# Fitting a nanobody to a helical patch on 6-carboxy-5,6,7,8-tetrahydropterin synthase

How can a binder cover exposed hydrophobic side chains while satisfying the charged and polar groups around them? This site on bacterial 6-carboxy-5,6,7,8-tetrahydropterin synthase poses that problem, with isoleucine and leucine sitting among lysines, acidic residues and the backbone at a helix end. All structures and binding effects here are computed, and would have to be confirmed by experiment.

Target sequence: MYILKTEASFDSAHFLAGYNGKCSNLHGHRWKIVLEVQTEELKEDVQHKGMYVDFGELKKDLRNIADSMDHALIIERNSLKETTFEALKSENFKIIELDFRPTAENMAKYFYEKIKILGYNMRAVTVYETPANSATYME

Starting nanobody: QVQLQESGGGLVEAGGSLRLSCLGSGLTFSRRNMGWFRQAPGKEREFVASISSSGRDTNYADSVKGRFTISRDNAKNTVYLQMSSLKPEDTAVYYCAGLDESLILVWGQGTQVTVSS

Predicted structure:
């Protein structure tokens, strides 16, 4: 079993609507996504001999996903008053609406599902919301 | 904007076959990797299969390898999941999924597959 690991970061704000604690306030993180892909066999064609996937391609895909979330306000859909949401939209702020509470746990599963669609054989996705606090999703 | 609609679910006996379809709308459908996921009662949604935009590369969960085949017809904006040798463990709501141009994950509403023993 071989595991390939790469990471990318993005800066975004969020809040946990209805949470009793500090995380209900709008706040930001430098998020880090750690991607682990796996294989039991390495490729034998000349281009990929001794590899599963090119790290350059893997990192590029992860970077694109991280960039899609970057410099945004991440919210659960319908978690803001309509007037507040419209005011933020009128300023042309980047807002990402998700169908779940944007916890590190849910974000890890969300990124796992995206990367699965790209066709990688996944081991895990780990999301750090701070350098010390992370959540991992695997199947 | 991509909108996804699954069809073809139903009740089938163990050992039987079923073909699911996912109709997509939007000019970018042929530029998207697509996948099937499923959610059994009381469980988290899990990956089943994915297919590249060209249809050349496919991936399967270990639990379905050799029994399920993903394919696509880009002229019809449709992705298929051919399921054979069905087991009661395959009972779930099956969801079609893809990434839009902003890399946002788009889901269909799901289609129920029930495999009786």
């Amino acid at each position: 079993m071989y595991i390939l690991k790469t990471e990318a970061s993005f800066d975004s704000a969020h809040f946990l609507a209805g949470y009793n604690g500090k995380c209900s306030n709008l706040h930001g993180h430098r998020w880090k996504i750690v991607l682990e892909v796996q294989t039991e066999e390495l490729k034998e064609d000349v281009q990929h001999k001794g590899m599963y996937v090119d790290f350059g391609e893997l990192k590029k895909d992860l970077r694109n996903i991280a960039d899609s979330m970057d410099h945004a306000l991440i919210i659960e859909r319908n978690s803001l008053k309509e007037t507040t949401f419209e005011a933020l939209k009128s300023e042309n702020f980047k807002i990402i609406e998700l169908d779940f509470r944007p916890t590190a746990e849910n974000m890890a599963k969300y990124f796992y599902e995206k990367i699965k669609i790209l066709g990688y054989n996944m081991r895990a996705v780990t999301v750090y919301e701070t350098p010390a606090n992370s959540a991992t999703y695997m199947e | 904007q991509v909108q996804l609609q699954e069809s073809g679910g139903g009740l089938v006996e163990a050992g039987g076959s079923l073909r699911l379809s996912c109709l997509g709308s939007g000019l970018t459908f042929s530029r998207r990797n697509m996948g099937w996921f499923r959610q059994a009662p009381g469980k988290e949604r899990e990956f089943v299969a994915s297919i590249s935009s060209s249809g050349r590369d496919t991936n399967y969960a270990d639990s379905v390898k050799g029994r399920f085949t993903i394919s696509r017809d880009n002229a019809k904006n449709t992705v298929y999941l051919q399921m054979s040798s069905l087991k009661p463990e395959d009972t779930a709501v099956y969801y079609c999924a893809g990434l839009d141009e902003s890399l946002i994950l788009v889901w269909g509403q799901g289609t129920q597959v029930t495999v009786s023993s």

Numbering is sequential along each chain, following no antibody scheme.

Initially, the binder's Asn33, Phe37, Ser50 and Leu99 surround target Ile117. Its framework residues Glu44 and Arg45 form salt bridges with target Lys109 and Glu113, respectively. Every substitution is in the binder, and each mutant is made from and compared with the working design, the best so far.

## Asn33 to Val

What happens when Asn33 in CDR1 becomes Val?

Result: The mutant is far inferior by the score. Asn33 hydrogen-bonds to the backbone of target Ile117 and Leu118, which a valine side chain cannot do. That loss may matter in this background, but no reliable model of the complex emerges to confirm it.

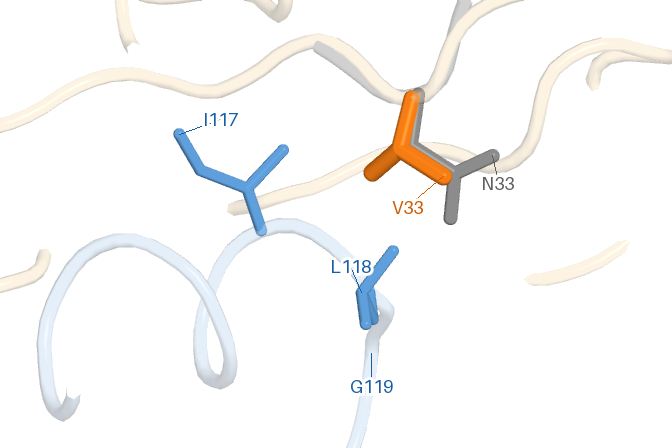
Asn33 to Val overlaid on the earlier pose, with the old side chain gray, the new one orange, and target Ile117, Leu118 and Gly119 blue. In every panel, a dashed line is a polar contact in that particular model; the description keeps to bonds found in a majority of the models.

## Asn33 to Asp, Gly98 to Tyr

How does Asp33 fare alongside Tyr98 in CDR3?

Result: By the score, the pair is much inferior. Its placement is uncertain. Aspartate lacks asparagine's hydrogen-bond donor, and tyrosine adds a ring where Gly98 only grazes target Ile117, so either could be responsible.

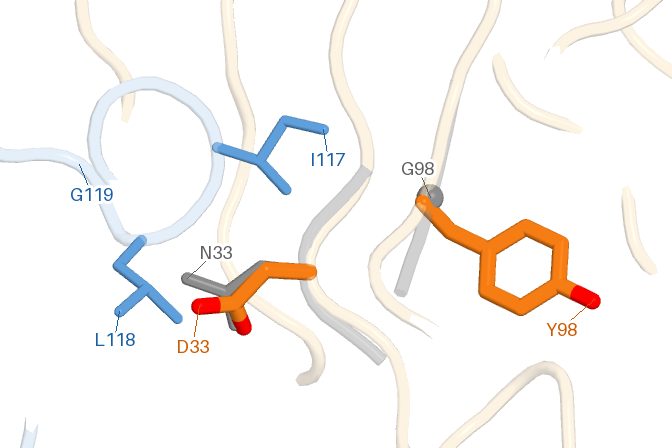
Asn33 to Asp and Gly98 to Tyr, overlaid on the earlier pose beside target Ile117, Leu118 and Gly119.

## Gly98 to Asp, Leu103 to Phe

What if CDR3 takes both Asp98 and Phe103?

Result: This mutant is far inferior by the score. Leu103 rests against target Asn64 and Ile65. Without a dependable new pose, the effect of a ring there cannot be separated from that of a charge near target Ile117.

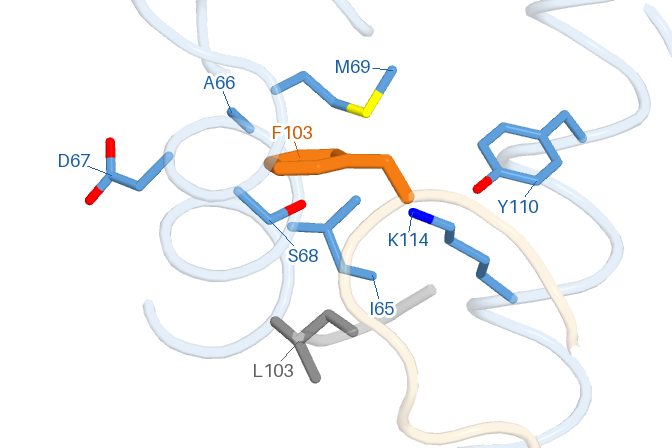
Leu103 to Phe, overlaid on the earlier pose near target Ile65, Ser68 and Lys114.

## Asn59 to Leu, Leu103 to Asp

What comes of Leu59 in CDR2 together with Asp103?

Result: The score is essentially unchanged, and the starting design is kept. Leu59 gives up a hydrogen bond to the target's Gly119 backbone but touches both Gly119 and Asn121. Asp103 loses the packing against target Asn64 and Ile65, while its backbone still bonds to target Lys114. Gains and losses may offset each other.

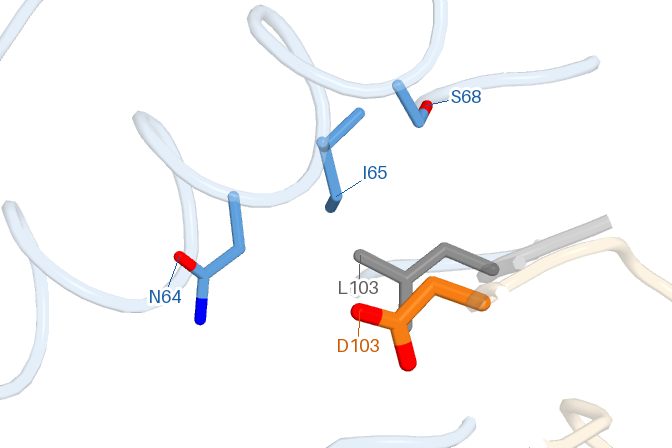
Leu103 to Asp, with target Asn64, Ile65 and Ser68.

## Ala97 to Ile

How does the design respond to Ile97 at the base of CDR3?

Result: It becomes markedly inferior by the score. Ala97 scarcely reaches target Ile117, and the mutant cannot be placed with confidence. A larger side chain may disturb the nanobody's own packing.

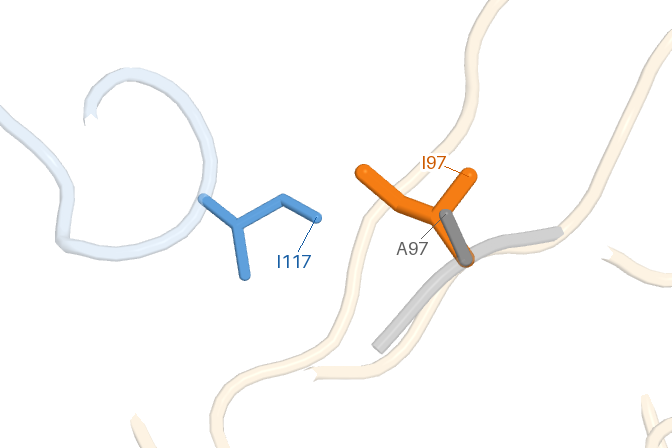
Ala97 to Ile, overlaid on the earlier pose beside target Ile117.

## Leu105 to Tyr

What does tyrosine do in place of CDR3's Leu105?

Result: The score rates it far inferior. Leu105 lies against target Glu113 and Lys114, whose side chains have nonpolar stems. A broad ring may fit there poorly, although the new contacts are unresolved.

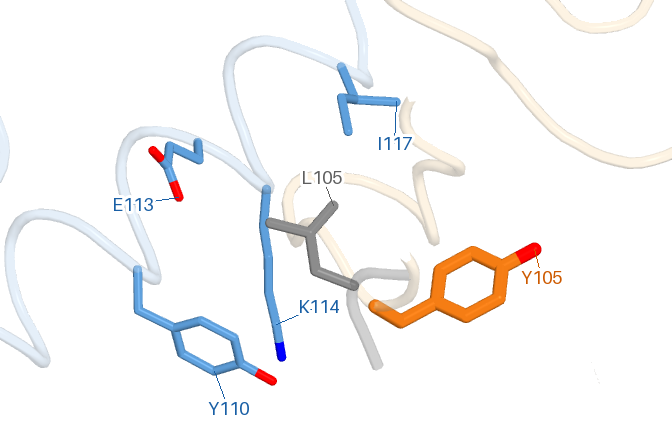
Leu105 to Tyr, overlaid on the earlier pose near target Tyr110, Glu113 and Lys114.

## Leu105 to Asp

And aspartate at the same position?

Result: This too is greatly inferior by the score. No trustworthy pose emerges. Although target Lys114 offers an opposite charge, aspartate removes hydrophobic surface and may be repelled by target Glu113.

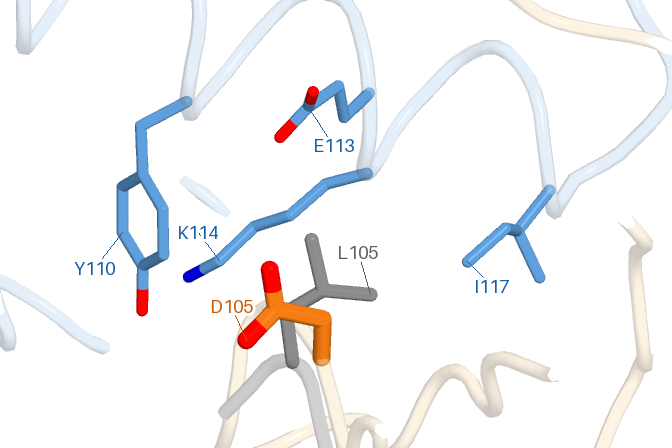
Leu105 to Asp, overlaid on the earlier pose near target Glu113, Lys114 and Ile117.

## Asn33 to Tyr, Gly98 to Trp

What follows from two aromatic residues, Tyr33 and Trp98?

Result: The combination is far inferior by the score. Both original residues border target Ile117, so two large rings may crowd it. The model is too uncertain to show this.

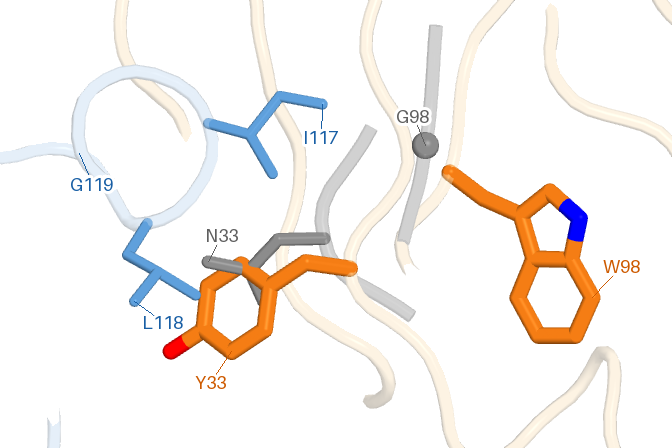
Asn33 to Tyr and Gly98 to Trp, with target Ile117, Leu118 and Gly119.

## Asn59 to Glu, Gly98 to Asn

How do Glu59 and Asn98 perform together?

Result: By the score they are much inferior. Glutamate cannot donate a side-chain hydrogen bond to target Gly119, and the mutant has no convincing pose. Every mutant replacing Gly98 fares badly, suggesting limited room or a need for flexibility, but none changes it alone.

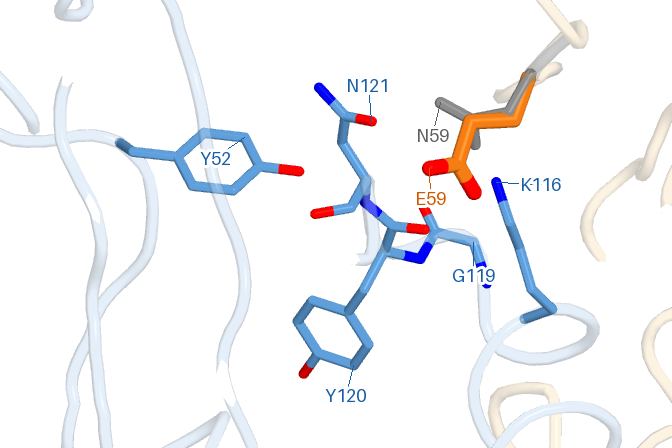
Asn59 to Glu, overlaid on the earlier pose near target Lys116, Gly119 and Asn121.

## Asn33 to Ile, Ser50 to Asp

What about Ile33 with Asp50 in CDR2?

Result: The mutant is inferior by a wide margin in the score. Asn33 and Ser50 both touch target Ile117. Burying a carboxylate against that hydrophobic residue could be costly, but the new arrangement is unclear and neither substitution is isolated.

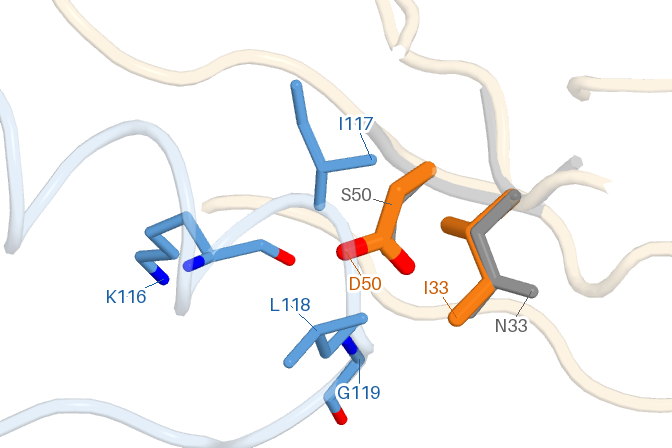
Asn33 to Ile and Ser50 to Asp, overlaid on the earlier pose near target Lys116, Ile117 and Leu118.

## Asn33 to Ile, Met34 to Val

What if Ile33 is paired with Val34 instead?

Result: The score again finds the mutant far inferior. Asn33's hydrogen-bonding amide is gone, while Met34, which only brushes target Ile117, may mainly support CDR1. With no credible pose, the cause remains open.

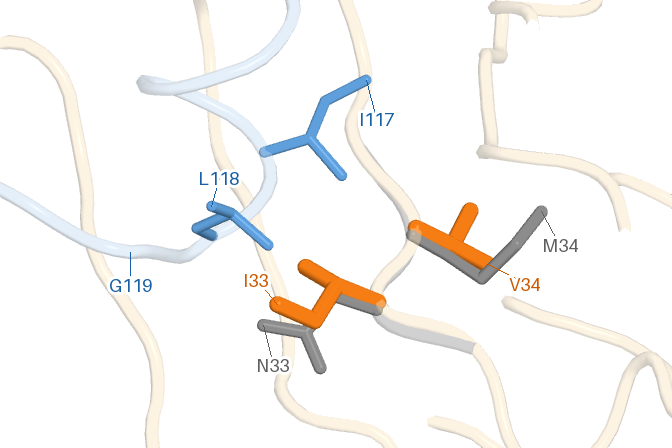
Asn33 to Ile and Met34 to Val, overlaid on the earlier pose beside target Ile117, Leu118 and Gly119.

## Leu103 to Tyr

What happens when Leu103 alone becomes Tyr?

Result: The mutant is superior by the score and becomes the working design. Tyr103 keeps leucine's contacts with target Asn64 and Ile65 and its backbone hydrogen bond to target Lys114. It adds packing against target Asp61 and Leu118, plus hydrogen bonds to Asp61 and Asn64. A ring tipped with a hydroxyl appears to suit this partly hydrophobic, partly polar surface.

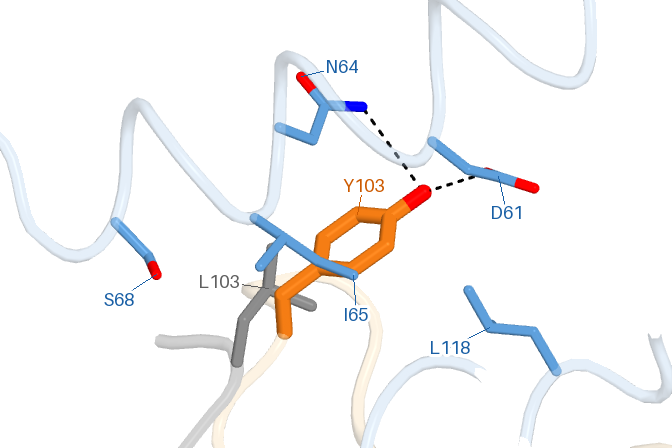
Leu103 to Tyr, with target Asp61, Asn64, Ile65 and Leu118.

## Asn33 to Leu

With Tyr103 in place, how does Leu33 fare?

Result: It is far inferior by the score. Leucine packs against target Ile117 and Leu118 but loses asparagine's bond to the Ile117 backbone. Elsewhere, binder Arg45 and Asn59 lose hydrogen bonds to target Lys109 and Gly119, and binder Leu99 loses contact with target Lys114. These scattered losses suggest that leucine shifts how the nanobody sits.

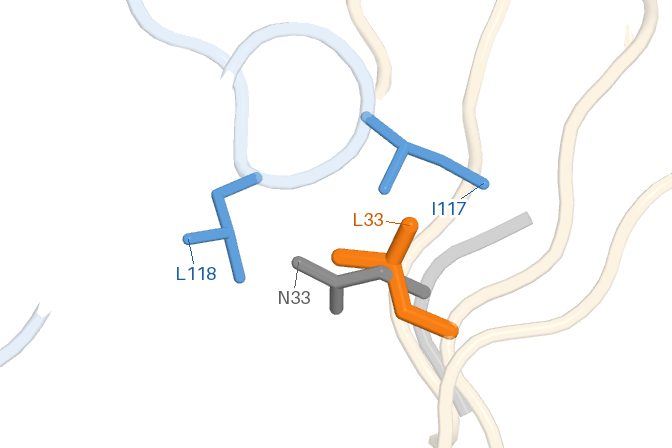
Asn33 to Leu, with target Ile117 and Leu118.

## Ala97 to Trp

What is the effect of tryptophan at position 97?

Result: By the score, this mutant is greatly inferior. Alanine's contact with target Ile117 is marginal, and the new complex is poorly defined. As with isoleucine, the likely problem is bulk at the base of CDR3.

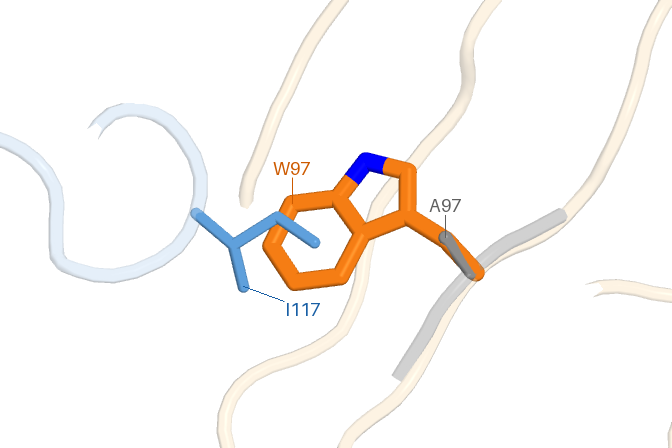
Ala97 to Trp, overlaid on the earlier pose beside target Ile117.

## Leu99 to Phe, Leu105 to Ile

What if two CDR3 leucines become Phe99 and Ile105?

Result: The pair proves far inferior by the score. In the working design, Leu99 contacts target Lys114, Ile117 and Leu118, and Leu105 also meets Lys114. Both replacements are hydrophobic, so shape probably matters, though no reliable pose shows which one fits poorly.

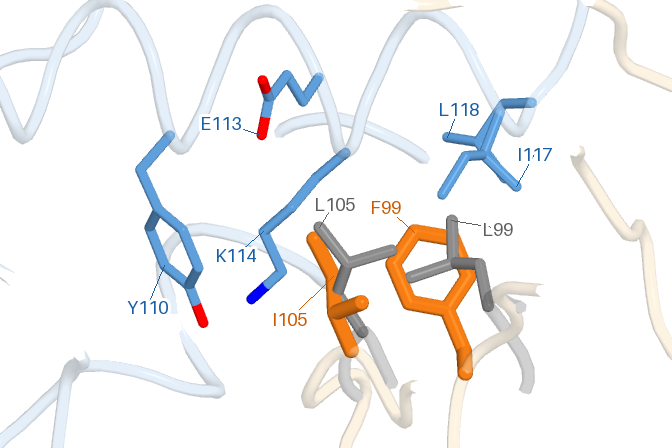
Leu99 to Phe and Leu105 to Ile, with target Glu113, Lys114, Ile117 and Leu118.

## Arg32 to Met, Asn33 to Val

How does CDR1 fare with Met32 and Val33?

Result: This mutant is superior by the score, and both substitutions enter the working design. Neither Arg32 nor Met32 touches the target consistently. Val33 trades asparagine's hydrogen bond for packing that spans target Ile117 and Leu118, while binder Ser50 gains a bond to the Ile117 backbone, perhaps compensating. Binder Asn59 loses its hydrogen bond to target Gly119, and Tyr103 its contact with target Leu118.

Val33 alone is far inferior in the starting design, so its effect seems to depend on Met32, Tyr103 or both. The contacts do not settle which.

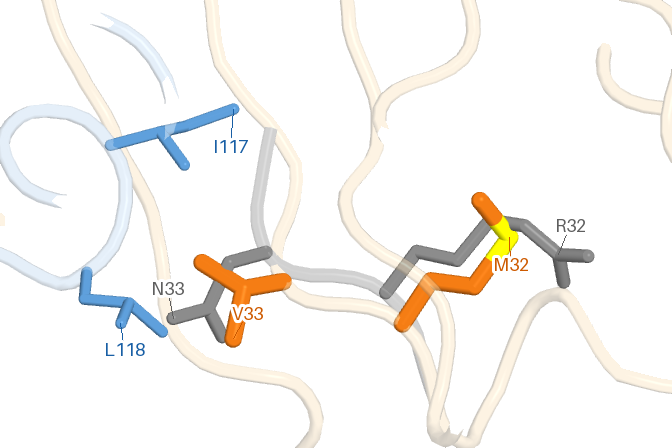
Arg32 to Met and Asn33 to Val, with target Ile117 and Leu118.

## What does this target want from a binder?

The best design overall combines Arg32 to Met, Asn33 to Val and Leu103 to Tyr. It is far superior to the start by the score, with moderate confidence in its predicted interface.

Final sequence: QVQLQESGGGLVEAGGSLRLSCLGSGLTFSRMVMGWFRQAPGKEREFVASISSSGRDTNYADSVKGRFTISRDNAKNTVYLQMSSLKPEDTAVYYCAGLDESYILVWGQGTQVTVSS

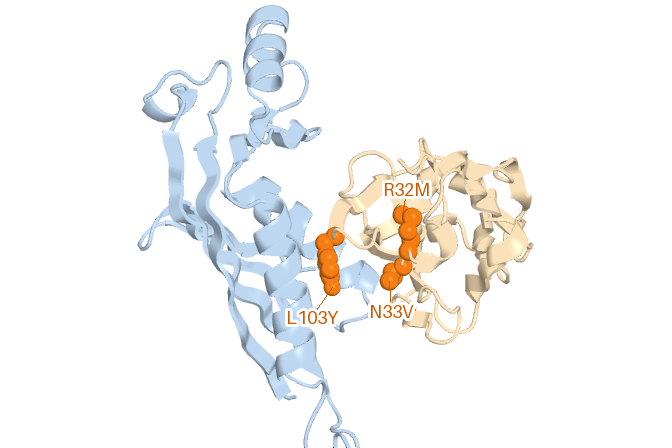
The whole final complex, with the target pale blue, the binder pale orange and side chains that differ from the start as orange spheres.

The predictions favor a close, largely hydrophobic enclosure of target Ile117 by binder Val33, Phe37, Leu99 and Leu105, with a small polar residue, Ser50, bonding to its backbone. At binder position 103 they favor tyrosine, which covers target Ile65 and hydrogen-bonds to target Asp61 and Asn64. It is the only substitution predicted to help on its own, and Val33 is favored only alongside Met32 and Tyr103.

Around this core, binder Glu44 and Arg45 pair with target Lys109 and Glu113, while binder Phe47 and Trp107 lie against target Lys116 and Glu113. No mutant tests these framework positions.

The predictions disfavor bulk at binder position 97, tyrosine or aspartate at 105, and leucine at 33. On the weaker evidence of paired substitutions, they also favor leaving Met34, Ser50, Gly98 and Leu99 unchanged.